User: The target is an ACT domain-containing protein from Methanonatronarchaeia, possibly just one domain of it. Its site consists of strands and adjoining loops.

Target: MKLVKQVSVFLKNQPGELARLFKEIDDGGIDVSAFEIAEAGDFGVIRLITPEPERLKQKLGASDYTVSEVRVISINSGDVSRASAILGRSDINIEYAYSACHIDGENRVIMKVDDPEAGLNAIKK

Starting antibody Fv: VH: QVQLVQSGAEVKKPGSSVKVSCKASGGFIRRNYISWVRQAPGQGLEWMGGIIPFLDFTNYAQKFQGRVTITADESSAYMELSSLRSEDTAVYYCATDGSDNKGLYDAYWGQGTLVTVSS VL: DIQMTQSPSTLSASVGDRVTITCRASQNVDNYLAWYQQKPGKAPNLLIYKASNLQTGVPSRFSGSGSGTEFTLTISSLQPDDLATYYCQQVLPPATFGQGTKVEVK

Structure prediction before any mutation:
């Protein structure tokens, strides 16, 4: 269980935009461990997890993508029931979550919570 | 139908910071794109930055990068501008796309907040 | 950041004239463009979104056209209430405004 950086990237909701983004990432030799698209009508924000968030931000910024970041909790998928119960008892809200496969040979779940440090501390006990 | 009500006018000294609030009434700010725009006396509109709270997405104009911080809670957005100088004297607006899901287009504007920076 | 250039900066016209304001983007913005009207002492009002869509409550004499890098706001028959400053804005983050076009009575 650990805090990781999520990189959020603005995308137009048009054909080929995702493929163009991943081509830039692949050209940079940067692995993506998980991603999710949050749709908002004629645009979306892609949420990306990578071992190298600073390299990813730098590569995408150099390619004129608009990016931001937020801290999220990464846990093993087998811990989701226990972690969600602990967060609930600690009055820490889970804003969204998505799954990722084969991060370090493990199935992982990415959780954005309202207090990442407190949430991680609660779950680690 | 979104109404945006901003905090009152402020007079600040150079080198200080200002934080302007923007409260949404009659709607949810969480799912909306909230922009901050300023206008110096006799000048045009200048986009400062924006936030989409639900998407964890915040972005700033290059000119303000490092001096501006935009945040939001469920009903309000906030813009903080640091290291103020006299050329930061302007009316500061918040604006939003409102409840009709126009996305990035600012259909609803706050009343404006005059910030005066003088020694 | 994408630069937006409006033309002209100032325009003198008579009531009833057809008014055309142009806006050029430094790079392709597809149809992610808005037009605003601002009267002195007031916040801007949205006129056009997505380059050509008329905002609710805006008179039909206003129209927008263009895509990519070239855009036009047209007022088919200028009315006294239309004397204002007009701004284009590309809305892709980070957004940018044009410098504005002041419409004045001749």
């Amino acid at each position: 269980m650990k805090l990781v950086k999520q990189v959020s990237v603005f995308l137009k909701n048009q054909p080929g935009e995702l493929a163009r983004l991943f081509k830039e990432i692949d050209d940079g030799g940067i692995d993506v461990s998980a991603f999710e698209i949050a749709e908002a009508g004629d645009f979306g924000v892609i949420r990306l997890i990578t071992p190298e968030p600073e390299r990813l931000k730098q590569k995408l910024g150099a390619s004129d993508y608009t990016v931001s970041e937020v801290r999220v909790i990464s846990i093993n998928s087998g811990d989701v029931s226990r972690a969600s119960a602990i967060l609930g008892r600690s009055d820490i809200n889970i804003e969204y979550a998505y799954s990722a496969c084969h991060i370090d040979g493990e199935n992982r779940v990415i959780m954005k919570v309202d207090d990442p440090e407190a949430g991680l501390n609660a779950i680690k006990k | 139908q979104v109404q945006l009500v901003q905090s009152g006018a402020e007079v600040k000294k150079p080198g200080s910071s200002v934080k302007v609030s923007c409260k949404a009434s009659g709607g949810f700010i969480r799912r909306n794109y909230i922009s901050w725009v300023r206008q110096a006396p006799g000048q045009g509109l200048e986009w400062m930055g924006g936030i989409i709270p639900f998407l964890d997405f915040t972005n700033y104009a290059q000119k303000f990068q490092g001096r501006v911080t935009i945040t939001a809670d469920e009903s309000s957005a906030y813009m903080e501008l640091s290291s103020l100088r006299s050329e930061d004297t302007a009316v500061y607006y918040c604006a939003t796309d409102g409840s009709d899901n126009k996305g990035l287009y600012d259909a609803y504007w706050g009343q404006g907040t005059l910030v005066t920076v003088s020694s | 950041d994408i630069q937006m250039t409006q033309s002209p900066s100032t325009l003198s016209a008579s009531v009833g004239d057809r008014v055309t304001i142009t806006c050029r983007a430094s790079q392709n913005v597809d149809n992610y463009l808005a037009w605003y009207q601002q009267k002195p002492g007031k916040a801007p009002n949205l006129l056009i979104y997505k380059a050509s869509n008329l905002q609710t409550g805006v008179p039909s004499r206003f129209s927008g056209s263009g895509s990519g890098t070239e855009f036009t706001l047209t007022i088919s028959s200028l009315q006294p209430d239309d004397l204002a400053t007009y701004y284009c804005q590309q809305v892709l983050p980070p957004a940018t405004f044009g410098q504005g076009t002041k419409v004045e009575v001749k």

How should I read the trials?

Expert: Structures and outcomes alike come from computation, not experiment. HC and LC mark the antibody's heavy and light chains, each numbered sequentially.

User: What does HC p.Phe28Ser + LC p.Tyr32Trp do?

Expert: HC Phe28 makes no lasting contact; LC Tyr32 rests against target Lys12 and Asp42, hydrogen-bonding to the latter's backbone. The pair is predicted to improve binding and becomes the current lead. Tryptophan loses that bond but reaches target Phe43, perhaps thanks to its larger ring, while LC Lys50 gains a salt bridge to target Asp42.

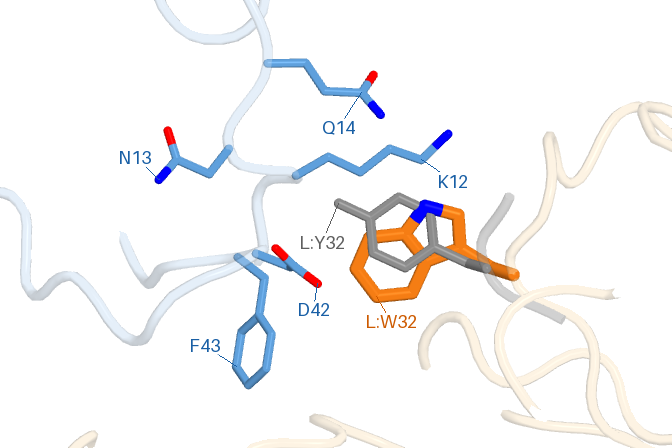
LC p.Tyr32Trp is shown with the old side chain gray, the new orange, and target residues including Lys12, Asp42 and Phe43 blue. The close-ups each come from a single predicted structure, whose polar contacts are dashed; the description keeps to bonds found in a majority of the models.

User: And HC p.Ile34Asn + p.Asp106Ser?

Expert: Neither original residue engages the target. Predicted binding is essentially unchanged, so the current lead stays. The new residues make no steady contact either.

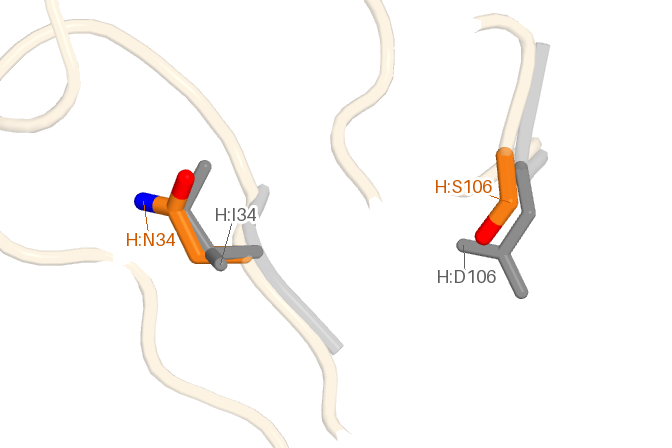
HC p.Ile34Asn + p.Asp106Ser appears without nearby target residues.

User: What about HC p.Phe54Arg + p.Thr58Leu + p.Leu104Trp + LC p.Leu92Glu?

Expert: HC Phe54 and Thr58 form backbone hydrogen bonds with target Arg47 and Ser68, respectively. Both leucines cover target Phe10, HC Leu104 also meeting Phe43 and LC Leu92 meeting Lys12. This set is predicted to impair binding severely. No reliable pose emerges, so crowding or burying charge around Phe10 is only a possible cause.

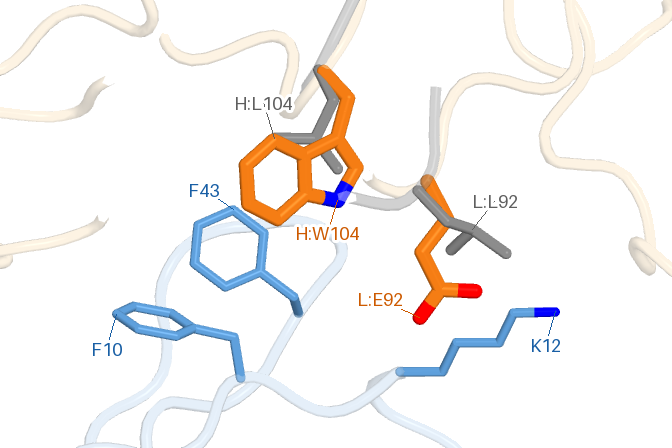
HC p.Leu104Trp + LC p.Leu92Glu is drawn with target Phe10, Lys12 and Phe43.

User: How does HC p.Arg31Asp + p.Gly98Ser fare?

Expert: Both positions lack steady contacts. Binding is predicted to stay about level, and the current lead stands. Neither newcomer engages the target, and gains and losses elsewhere may cancel.

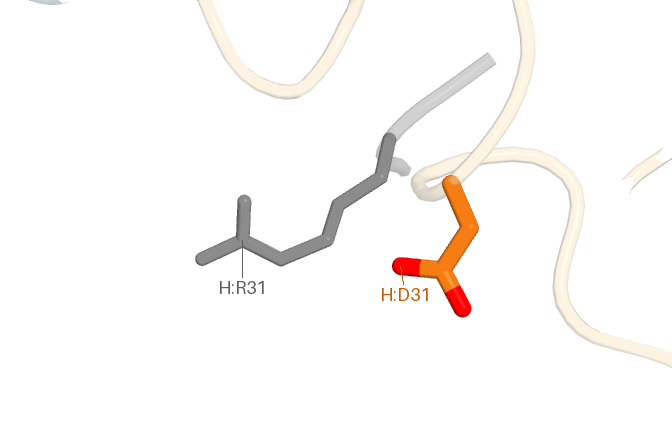
HC p.Arg31Asp has no target residue close enough to draw.

User: And HC p.Leu55Val + p.Asp56Asn?

Expert: In CDR-H2, Leu55 touches target Ala38 and Val45, while Asp56 hydrogen-bonds to target Tyr96 and pairs with Lys112. The replacements are predicted to impair binding greatly. The pose is uncertain; shorter reach and the missing charge could both matter.

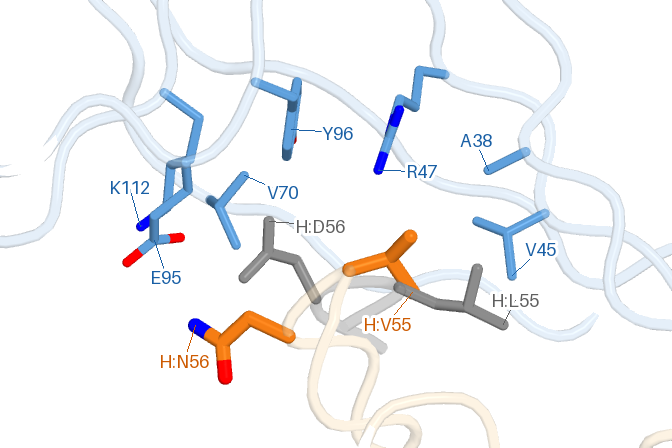
HC p.Leu55Val + p.Asp56Asn appears with target Ala38, Val45, Tyr96 and Lys112.

User: What of HC p.Arg31Asp + p.Asn59Ala + p.Asp100Arg + p.Asp106Ser?

Expert: Only HC Asn59 has a steady partner, target Thr66. Together these are predicted to improve binding and enter the current lead. HC Ala59 grazes Thr66, and HC Arg100 grazes target Ala40, against which HC Phe54 and Leu55 now settle. That packing may help, though no replacement can be credited alone.

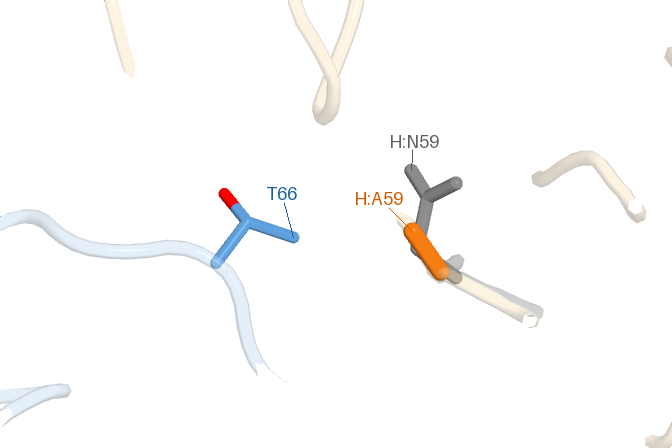
HC p.Asn59Ala is shown beside target Thr66.

User: What happens with LC p.Asp30Phe + p.Pro93Arg?

Expert: LC Asp30 forms a salt bridge with target Lys12; LC Pro93 lies against target Phe10, its backbone bonding to Thr66. This trial is predicted to impair binding sharply. LC Phe30 meets target Gln14 and LC Arg93 pairs with target Glu17, but near positive Arg20, apparently a poor exchange for the lost contacts.

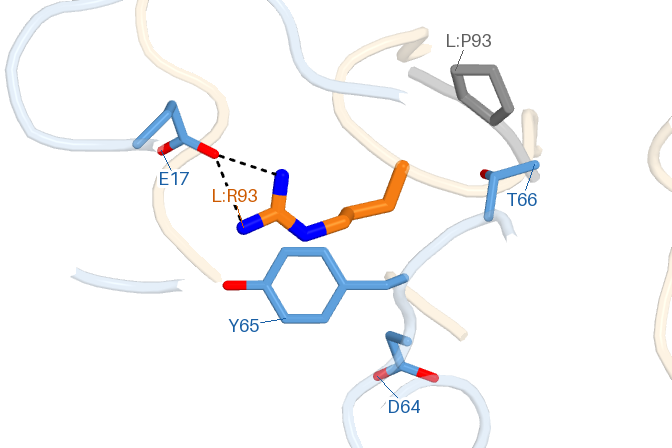
LC p.Pro93Arg appears with target Glu17, Asp64, Tyr65 and Thr66, the old binder overlaid on the new pose.

User: And LC p.Pro93Val + p.Pro94Thr?

Expert: Both CDR-L3 prolines contact target Thr66, and the first also Phe10. Replacing them is predicted to impair binding. Their successors only skim the target, suggesting that proline's rigidity positions this loop.

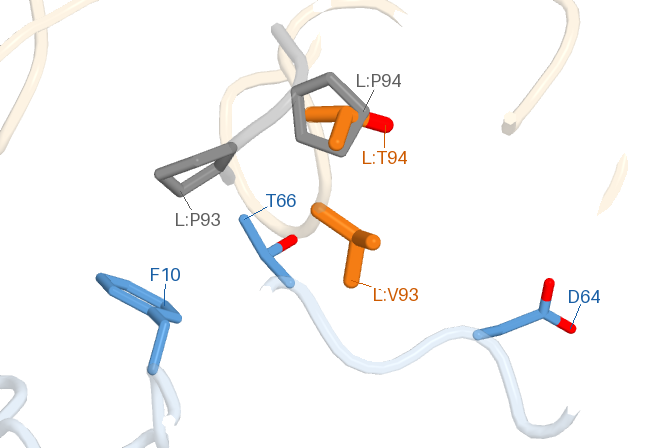
LC p.Pro93Val + p.Pro94Thr is drawn with target Phe10, Asp64 and Thr66.

User: How about HC p.Asp97Ser + LC p.Asp30Glu?

Expert: HC Asp97 has no steady partner; LC Asp30 pairs with target Lys12. The combination is predicted to improve binding and becomes the current lead. HC Ser97 remains unengaged. LC Glu30 keeps the bridge and hydrogen-bonds to target Gln14, plausibly through longer reach, although LC Lys50 loses its bridge.

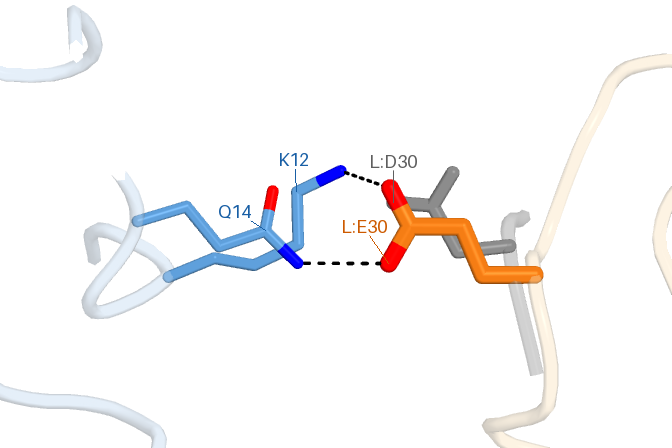
LC p.Asp30Glu is shown with target Lys12 and Gln14.

User: What about HC p.Arg30Lys + p.Leu55Tyr + p.Phe57Ile + LC p.Pro94Asn?

Expert: HC Arg30 is unengaged, HC Leu55 touches target Ala38, Ala40, Phe43 and Val45, and LC Pro94 meets target Thr66. HC Phe57 spans target Ser8 to Phe10, Val45, and Thr66 to Ser68. The set is predicted to impair binding heavily. The other replacements add polar contacts, but HC Ile57 misses the Thr66 to Ser68 stretch, which may outweigh them.

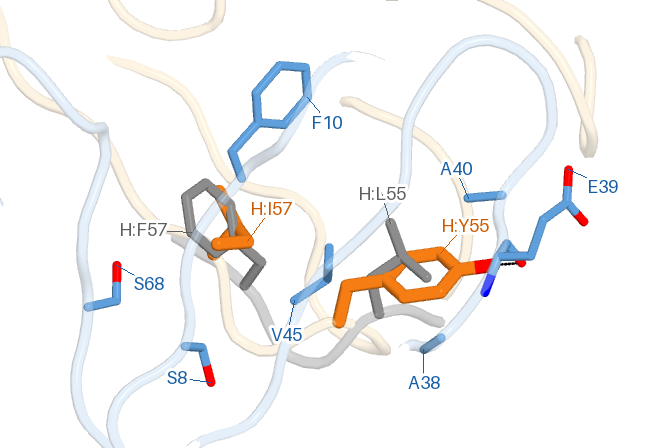
HC p.Leu55Tyr + p.Phe57Ile appears with target Phe10, Ala38, Val45 and Ser68.

User: And HC p.Leu55Val + p.Phe57Ile + LC p.Lys50Tyr + p.Pro93Trp?

Expert: HC Leu55 and Phe57 share target Val45, LC Lys50 brushes target Asp42, and LC Pro93 contacts target Phe10 and Thr66. These replacements are predicted to impair binding severely. Without a dependable pose, disrupted nonpolar packing remains a guess.

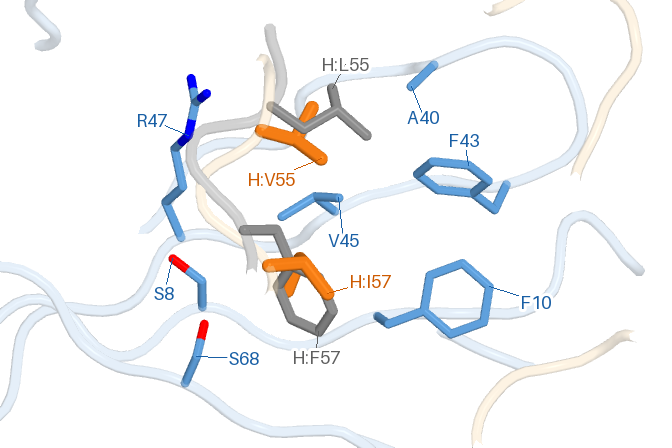
HC p.Leu55Val + p.Phe57Ile is drawn with target Phe10, Phe43 and Val45.

User: What does HC p.Phe57Leu + p.Gly103Asp do?

Expert: HC Phe57 lies across the target's strands; HC Gly103 just reaches target Phe43. The pair is predicted to impair binding greatly. No trustworthy pose results; losing the ring or placing charge beside Phe43 might be responsible.

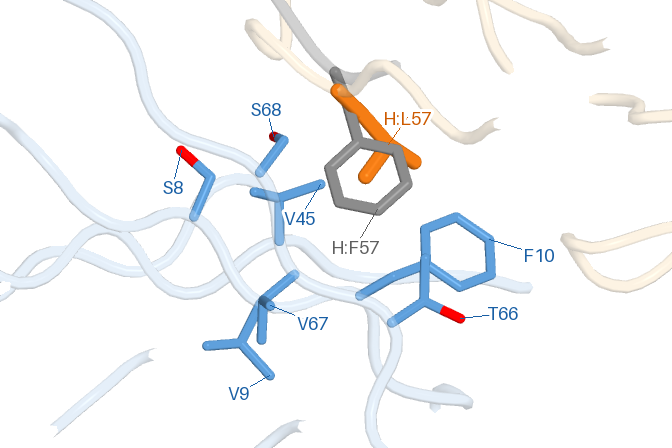
HC p.Phe57Leu is shown with target Phe10, Val45 and Val67.

User: And LC p.Leu92Pro + p.Pro94Phe?

Expert: LC Leu92 leans on target Phe10 and Lys12, and LC Pro94 on target Thr66. Changing both is predicted to impair binding. The new residues make only glancing contact and LC Pro93 loses its hydrogen bond, suggesting a distorted loop.

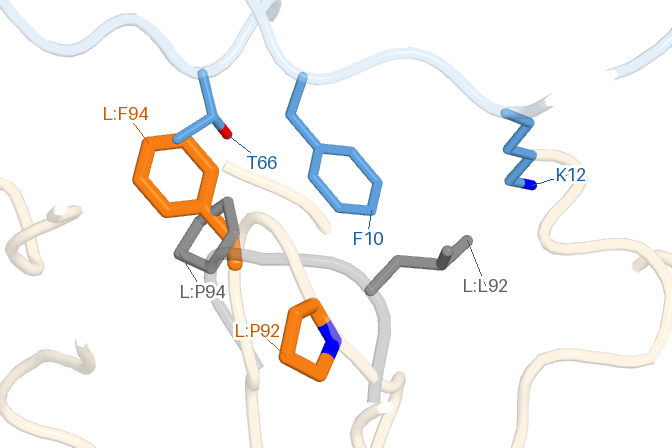
LC p.Leu92Pro + p.Pro94Phe appears with target Phe10, Lys12 and Thr66.

User: How does HC p.Phe57Tyr + p.Leu104Pro fare?

Expert: Both originals touch target Phe10, with HC Leu104 also covering target Phe43. This trial is predicted to impair binding sharply. Tyrosine keeps most of the ring's contacts whereas proline disengages, making proline the likelier cause, though it is not tested alone.

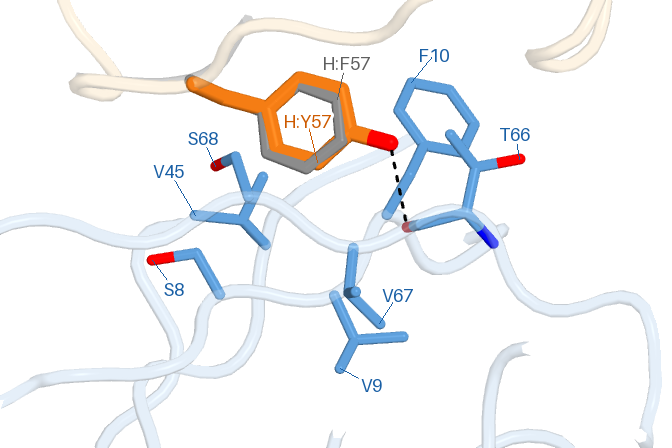
HC p.Phe57Tyr is drawn with target Phe10, Val45 and Thr66.

User: What of HC p.Leu104Met + LC p.Trp32Tyr?

Expert: HC Leu104 covers target Phe10 and Phe43; LC Trp32 meets target Lys12, Asp42 and Phe43. The pair is predicted to impair binding. Methionine keeps both partners, but tyrosine gives up Phe43 and LC Glu30 loses its bond to target Gln14, which may explain the decline.

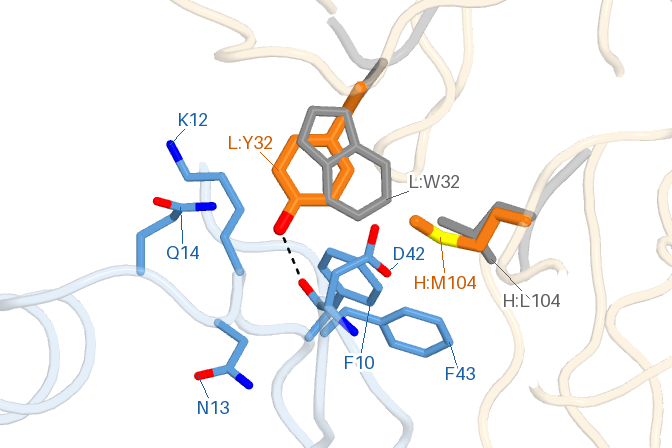
HC p.Leu104Met + LC p.Trp32Tyr appears with target Phe10, Lys12, Asp42 and Phe43.

User: Which design is best overall?

Expert: The current lead, carrying HC p.Phe28Ser + p.Arg31Asp + p.Asn59Ala + p.Asp97Ser + p.Asp100Arg + p.Asp106Ser and LC p.Asp30Glu + p.Tyr32Trp. It is predicted to bind far better than the start, with a confidently modelled interface.

Sequence: VH: QVQLVQSGAEVKKPGSSVKVSCKASGGSIRDNYISWVRQAPGQGLEWMGGIIPFLDFTAYAQKFQGRVTITADESSAYMELSSLRSEDTAVYYCATSGSRNKGLYSAYWGQGTLVTVSS VL: DIQMTQSPSTLSASVGDRVTITCRASQNVENWLAWYQQKPGKAPNLLIYKASNLQTGVPSRFSGSGSGTEFTLTISSLQPDDLATYYCQQVLPPATFGQGTKVEVK

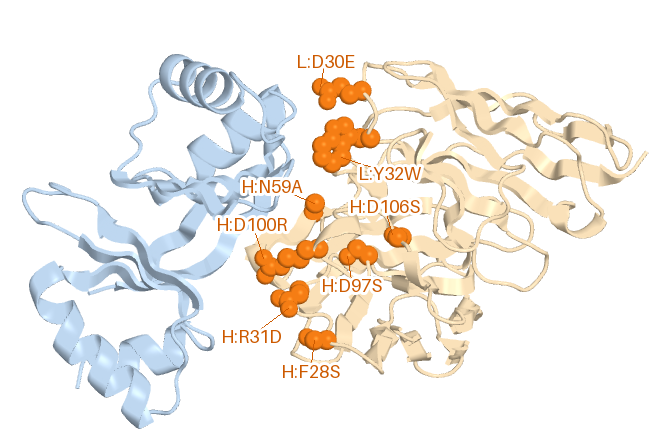
The whole complex shows the target pale blue, the binder pale orange and the changed side chains as orange spheres.

User: What does this target want from a binder?

Expert: The predictions favor nonpolar cover over target Phe10, Phe43 and Val45: phenylalanine at HC 57, leucines at HC 55, HC 104 and LC 92, and tryptophan at LC 32. Around that patch they favor acidic partners for the lysines, HC Asp56 for target Lys112 and LC Glu30 for target Lys12, plus LC Pro93 and Pro94 beside target Thr66.

They disfavor shrinking the central side chains, removing those acids or shifting the prolines, even when new polar contacts form. Because replacements come in groups, each single-position preference remains an inference.